Shaping a minibinder against a dinitrogenase iron-molybdenum cofactor biosynthesis protein

A lone glutamate carries the only side-chain charge at the binding site on this target, a dinitrogenase iron-molybdenum cofactor biosynthesis protein. The rest of the mostly helical patch is rich in alanine, with some larger nonpolar residues and neutral polar groups.

The target sequence is: MKICVTATGPGLEAPADPRFGRCAYFVIVDVDTMVAESISNSSASAASGAGIQAAQTIANAGAAALITGNIGPNAAETLKAAGVKVYLASGGTVREAVERFKKGELTETSSASVQPHSGMGRGGGRGGGRGGGRGQGGQNR

The starting binder, 67 residues long, is: PPPFTDRQLRILYAINRIFVRESGVDRDPAVLLAEMMAEFERRYRAGAYGSQDDAIRWMKELLAARQ

Folding the sequences together gives this model.
């Protein structure tokens, strides 16, 4: 399993970078072997779309999870589409972030922070039929 | 043969949905993606090698040309 940590430099001993789209490096770590691949973030100075481009980079590198300090809504949507789980953490080194992830000490940013719906405020005809399977229970014990 | 995995295609679709939403164009993002992938395949066969970044750049160019 590979995970990504946003960092200020390459390798496991680099400080974690709290920014996702504008961090200096993505460090891709195989959590089973602790072998790391470091990718310079070429989109860090982009005028726009840095978070989306960052999401593409780490997904293409094979990351199943991301550890970062913060993430924008477009980047989060893109990572969700890619099936990449996002965990929030701050401080320490890449190695320390990976170790906390392996111990289950990090909090996943789940769909609980889903952005407002894109124009769907109407209750479209939700399946109007309901199973009325109430009734004959096993009353006998 | 298509140069993109299923995961890459899901990412391109998400990017296309975001673009349509933010620009306000009255286009179906799935139809736009299909059109862009057809044009990308044509260019790929003509010797224009692409990464996913190239496909997104071409996606933006095609959307601009079709407006």
């Amino acid at each position: 399993m590979k995970i990504c940590v946003t960092a200020t430099g390459p390798g496991l001993e680099a400080p974690a970078d709290p920014r996702f789209g504008r961090c200096a490096y993505f460090v891709i770590v195989d959590v089973d072997t602790m072998v790391a691949e470091s990718i310079s973030n070429s989109s860090a100075s982009a005028a726009s779309g840095a978070g989306i481009q960052a999401a593409q980079t780490i997904a293409n590198a094979g990351a199943a999870a991301l550890i970062t300090g913060n993430i924008g809504p477009n980047a989060a949507e893109t990572l969700k589409a890619a099936g990449v789980k996002v965990y929030l953490a701050s401080g320490g080194t890449v190695r320390e972030a990976v170790e906390r992830f392996k111990k289950g000490e990090l909090t996943e940013t789940s769909s609980a922070s889903v952005q407002p719906h894109s124009g769907m405020g109407r209750g479209g005809g939700r399946g109007g039929g309901r199973g009325g399977g109430r009734g004959q229970g096993g009353q006998n014990r | 043969p298509p140069p993109f995995t299923d995961r890459q295609l899901r990412i391109l679709y998400a990017i296309n949905r975001i673009f349509v939403r933010e620009s306000g164009v009255d286009r179906d993002p799935a139809v736009l993606l299909a059109e862009m992938m057809a044009e990308f395949e044509r260019r790929y066969r003509a010797g224009a090698y692409g990464s996913q970044d190239d496909a997104i750049r071409w996606m933006k160019e095609l959307l601009a040309a079709r407006q």

All structures here are computed, and the effects on binding are estimates that no experiment has tested.

At the start, the binder's first helix makes most of the contacts. Its R7 hydrogen bonds to the backbone of target A59, A63 and A82, and its R10 to the backbone of target A81. Binder I11, I15 and I18 form a nonpolar stripe against the target. Farther along, binder R21 forms a salt bridge with the target's glutamate, E77, and binder E22 hydrogen bonds to target N74. From the third helix, binder Q52 and D53 hydrogen bond to target N60 and Q56, respectively. Each round mutates the best binder so far, called the reference, and is compared with it.

Round 1 makes the mutation I11M in the first helix, and the design ranks better. The isoleucine rests against target Q56 and A82. Methionine keeps those neighbors and also reaches target A59 and T78, while binder I15 gains contact with T78. A longer, unbranched side chain probably fits this alanine-rich surface more closely. The I11M design becomes the reference.

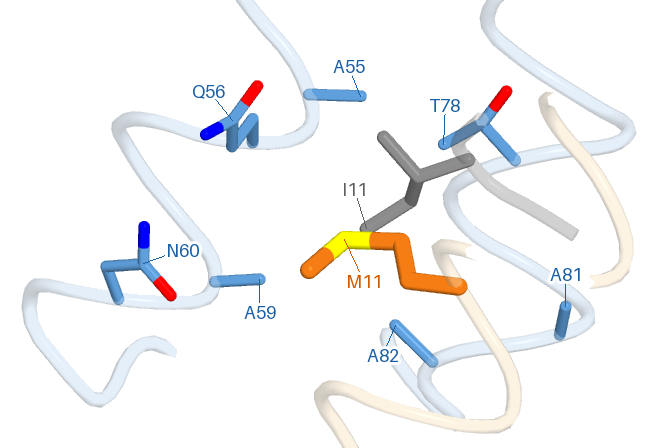
I11M is shown near target Q56, A59, T78 and A82, with the old side chain gray, the new one orange and target residues blue. The close-ups each come from a single predicted structure, whose polar contacts are dashed; the text follows the consensus of the predictions, so the two can differ.

Round 2 combines R7W, M11H and Q52T, and it ranks far worse. The variant cannot be placed reliably on the target, so its contacts are unknown. Tryptophan is unlikely to reproduce arginine's backbone hydrogen bonds, histidine brings polarity where methionine packs, and threonine is shorter than the glutamine that reaches target N60. Any of these could contribute.

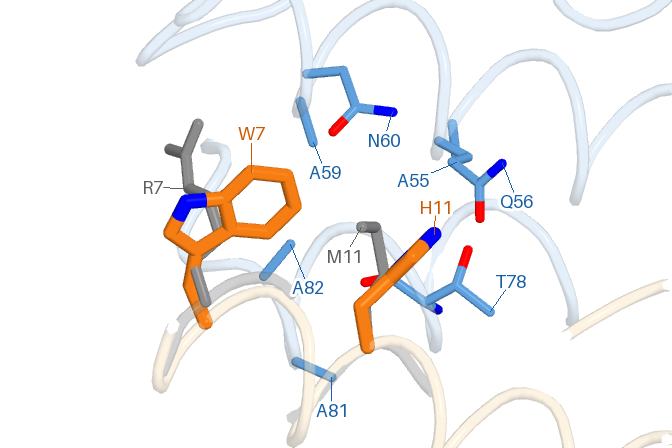
M11H and R7W are shown with target Q56, A59, T78 and A82.

Round 3 pairs R21Q with Q52E, and the result ranks far worse than the reference. The original residues supply the salt bridge to target E77 and a hydrogen bond to target N60. Together the mutations make the binder more negative, but without a trustworthy model of the complex, neither that shift nor either mutation can be singled out.

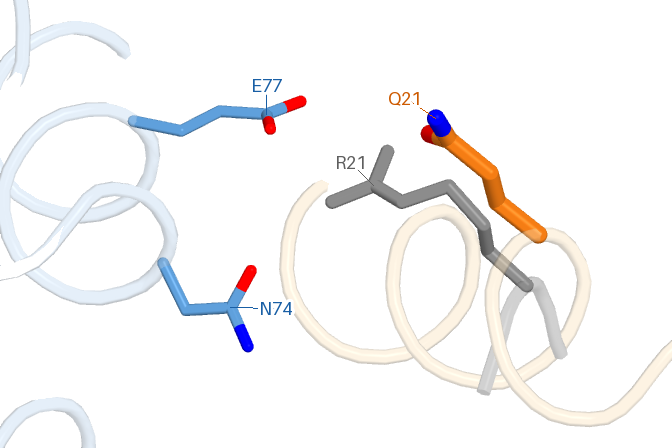
R21Q is shown beside target N74 and E77.

In round 4, R21L and Q52R give a design that ranks far worse. Leucine cannot form a salt bridge with target E77, and arginine puts a long, charged side chain where glutamine meets target N60. Again no dependable binding geometry emerges, so the cause stays open. The reference still carries only I11M.

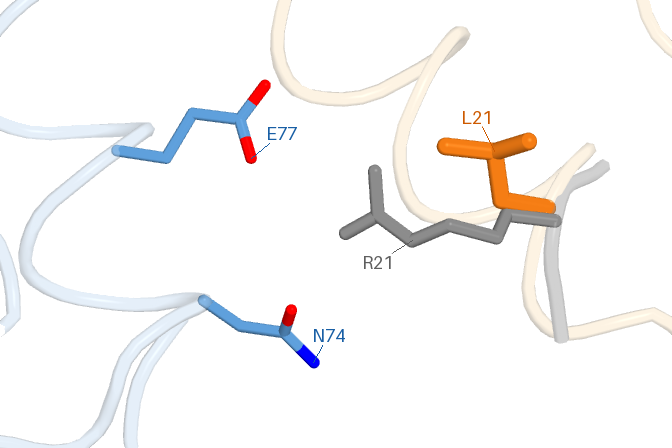
R21L is shown beside target N74 and E77.

Round 5 introduces Q8S, E22Q and Q52N, which together rank worse. Binder Q8 only grazes target N60, and serine has no stable contact. The hydrogen bonds from binder E22 to target N74 and from binder Q52 to target N60 both fade to marginal contacts. A neutral amide is a weaker acceptor than a carboxylate, and asparagine has less reach than glutamine, so weakened polar contacts are a plausible cause, though their shares cannot be separated.

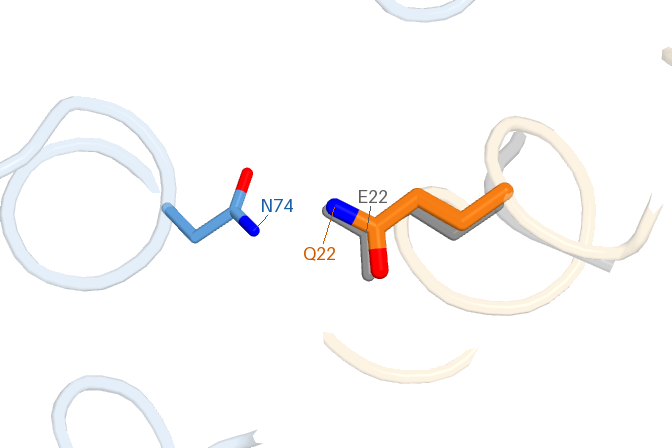
E22Q is shown near target N74, with the old binder laid onto the new pose.

Round 6 tries I56Q in the binder's third helix, and it ranks about the same. The isoleucine lies at the fringe of target Q56, whereas the new glutamine packs against target N60 and hydrogen bonds to it. An added hydrogen bond need not improve predicted binding, perhaps because both partners must give up water to form it. The mutation is not kept.

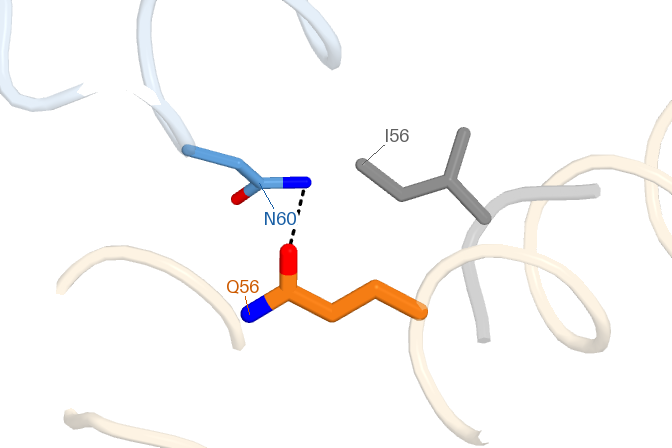
I56Q is shown near target N60, with the old binder superposed on the new pose.

With R7L and Q8N, round 7 ranks worse. Leucine lies against target A59 and A82 but loses the hydrogen bonds that R7 makes to the backbone of target A59, A63 and A82. Binder N8 gains a hydrogen bond to target N60. Arginine is well suited to exposed carbonyls near helix ends, so its loss is a likely cost, although the asparagine may also contribute.

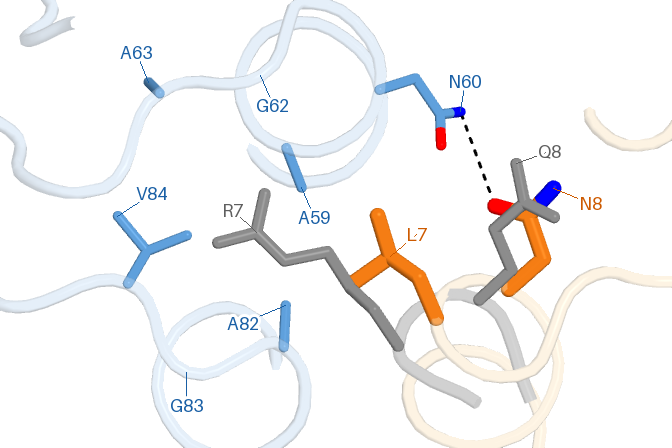
R7L and Q8N are shown with target A59, N60, A63 and A82.

Round 8 brings together R7K, I15L and F19V. This variant ranks far worse, and its position on the target is uncertain. Lysine keeps the charge of R7 but lacks its broad, flat array of hydrogen bond donors. Leucine changes the branching where binder I15 meets target I52 and T78, while binder F19 has no lasting target contact to lose. Even conservative-looking mutations can be costly as a group.

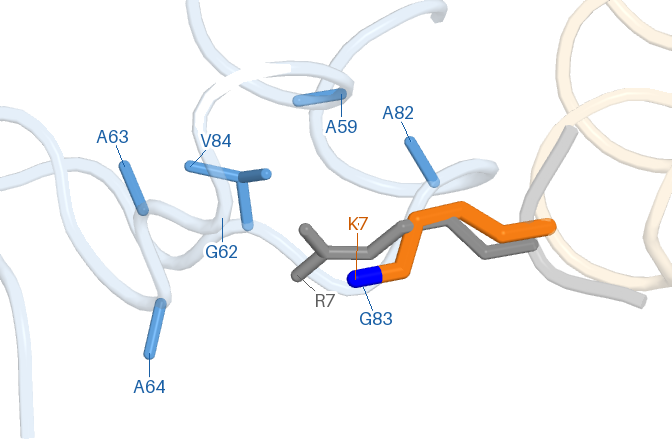
R7K is shown with target A59, A63, A82 and their neighbors.

Round 9 tests Q52Y alone, and the ranking is essentially unchanged. Binder Q52 hydrogen bonds to target N60, while the tyrosine bonds to target Q56 and leans against it. One polar contact appears to substitute for another, and the reference keeps its glutamine.

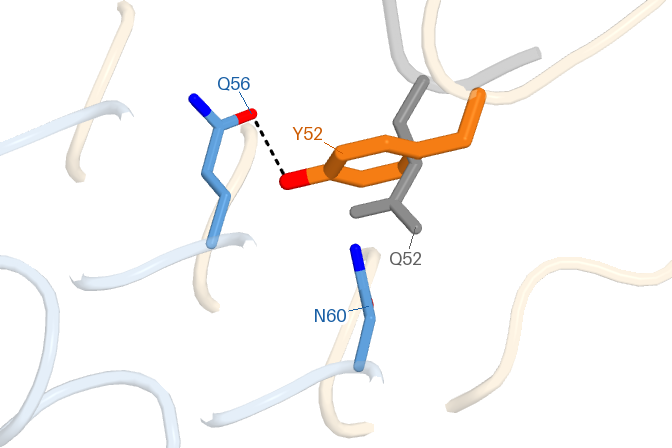
Q52Y is shown with target Q56 and N60.

The mutation in round 10 is A14S, in the first helix, and it ranks about level with the reference. Alanine and serine both just skim target E77, T78 and A81. The added hydroxyl seems to find no useful partner, and the alanine stays.

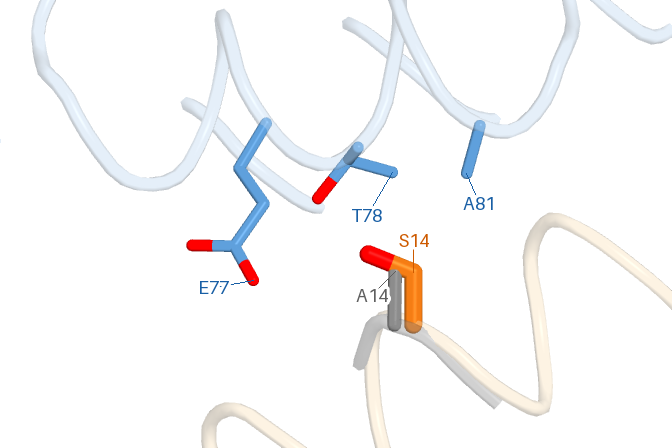
A14S is shown with target E77, T78 and A81.

Round 11 applies R10I, I15L and F19L, and the design ranks far worse. No reliable complex is predicted. Isoleucine's side chain cannot replace the hydrogen bond from binder R10 to the backbone of target A81, and leucine at binder position 15 may fit target I52 and T78 less well. Round 8 also includes I15L and a replacement of F19, which casts suspicion on both without isolating either.

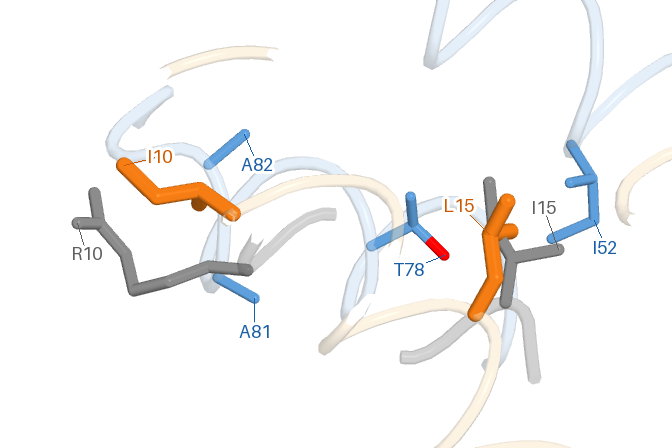
I15L and R10I are shown with target I52, T78, A81 and A82.

Round 12 makes the mutation I56G, which ranks about the same. The faint contact between binder I56 and target Q56 disappears with the side chain. Taken with round 6, this suggests that the isoleucine adds little to the interface. The glycine is not carried forward.

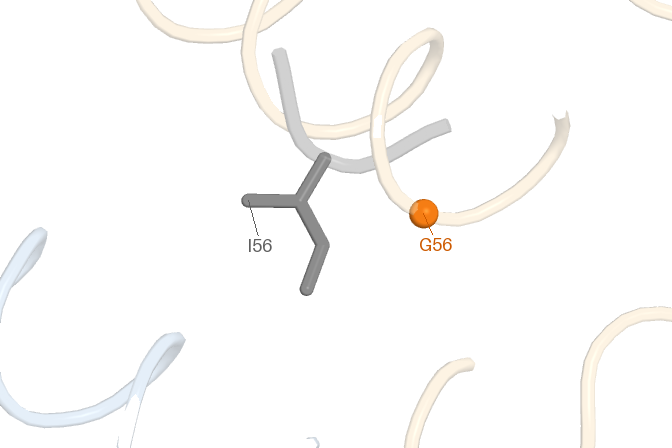
I56G is shown with the old binder laid onto the new pose and no target residue near enough to draw.

Round 13 pairs R21M with L62F, and the design ranks far better. The salt bridge from binder R21 to target E77 is lost, and neither M21 nor F62, in the third helix, holds a steady contact with the target. The only new contact is binder R10 packing against target A81, which hardly explains so large a gain. An effect on the binder's own fold is possible, but neither mutation can be credited alone. The salt bridge is evidently dispensable here, so its loss is not a sufficient explanation for rounds 3 and 4. Both mutations join I11M in the reference.

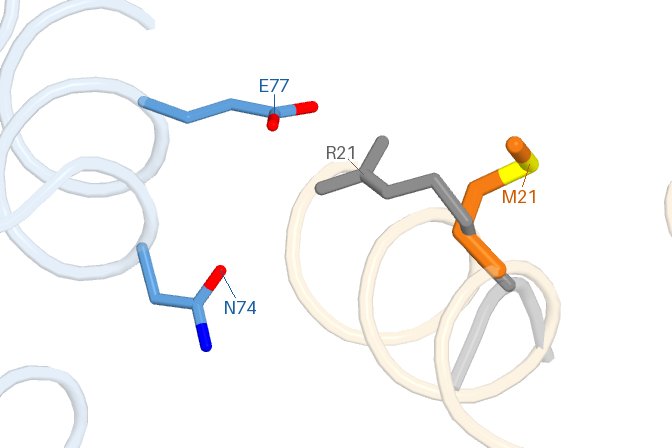
R21M is shown beside target N74 and E77.

In round 14, the combination of R7Y, I15V and E22R ranks far worse. The model finds no convincing placement, so only the old contacts offer clues. Tyrosine is a poor match for the backbone groups that R7 engages, valine shortens the side chain lying on target I52, Q56 and T78, and arginine reverses the charge facing target N74. The damage could come from any or all of them.

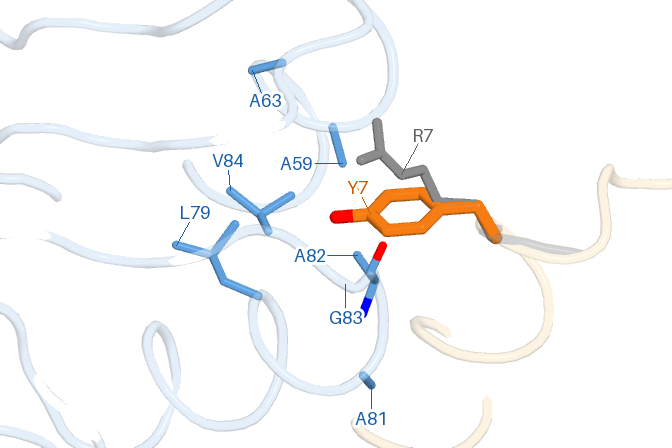
R7Y is shown near target A59, A63 and A82, with the variant laid onto the earlier design's pose.

Round 15 introduces M37N, Q52E and I56M, and this set ranks better. In the current reference, binder Q52 hydrogen bonds to target Q56, and the glutamate now bonds to both Q56 and N60 of the target. Binder M56 only brushes target I52 and Q56, and position 37, in the second helix, makes no lasting contact before or after. A carboxylate accepting hydrogen bonds from neighboring amides is a plausible source of the gain. However, Q52E is not isolated and is also part of the far worse pair in round 3, so any benefit may depend on context. All three mutations enter the reference.

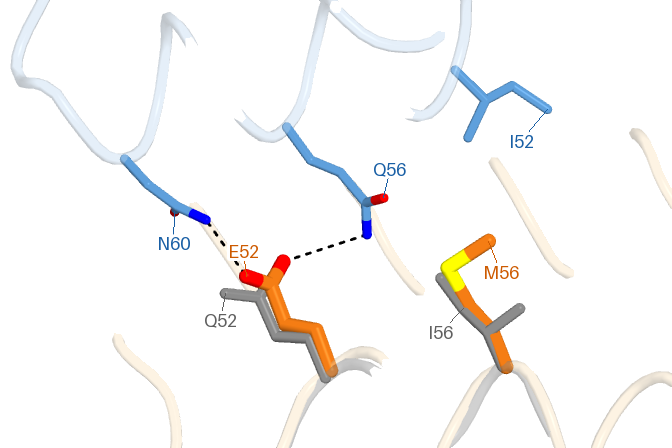
Q52E and I56M are shown with target I52, Q56 and N60, with the old binder superposed on the new pose.

Round 16 tests Q8N alone, and it ranks far worse. In this reference, binder Q8 hydrogen bonds to target N60. Asparagine, one methylene shorter, scarcely contacts it, and binder E52 also loses its bond to target Q56. Since N8 does reach target N60 in round 7, length alone is not the explanation. More likely, the shorter amide fits poorly into this particular network of polar contacts. The glutamine stays.

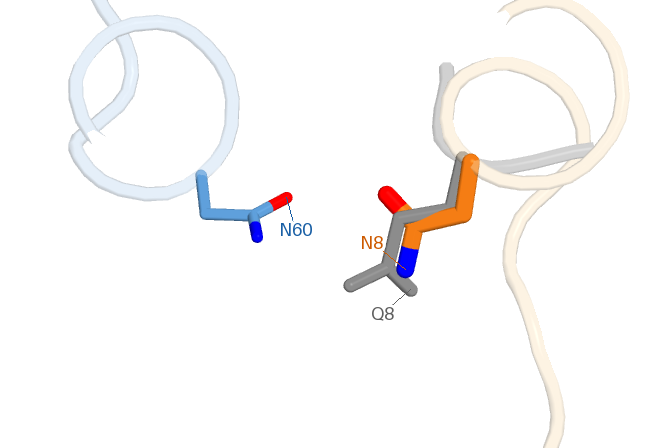
Q8N is shown with target N60.

The best design overall comes from round 15 and carries I11M, R21M, M37N, Q52E, I56M and L62F. It ranks far better than the starting binder, and its interface is predicted with confidence.

Its sequence is: PPPFTDRQLRMLYAINRIFVMESGVDRDPAVLLAEMNAEFERRYRAGAYGSEDDAMRWMKEFLAARQ

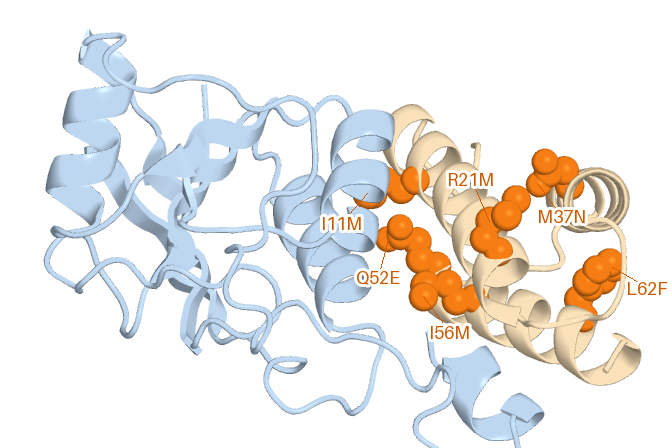
The final complex is shown with the target pale blue, the binder pale orange and the side chains that differ from the start as orange spheres.

Against this target, the predictions favor a helix with a nonpolar stripe bordered by hydrogen bonding groups. Methionine at binder position 11, the only gain traced to a single mutation, spreads over target Q56, A59, T78 and A82, while isoleucines at binder positions 15 and 18 cover target I52 and its surroundings. Arginines at binder positions 7 and 10 engage the target backbone. The target's amides are met by binder Q8 at N60, binder E52 at Q56 and N60, and binder E22 at N74. Target E77 pairs with binder R17 in the final model, and binder position 21 needs no positive charge, at least alongside F62. Binder R17 and I18 are never mutated, so their roles rest on modeled contacts alone.

The predictions argue against shortening binder Q8 once it belongs to that polar network. They also disfavor every combination that replaces binder R7, R10, I15, F19 or E22, although none of these is tested alone. Binder positions 14 and 56 tolerate the single mutations tried without gaining from them. The favored binder keeps its backbone-binding arginines, fills the alanine-rich surface with a flexible nonpolar side chain, and offers glutamine or glutamate to the target's amides.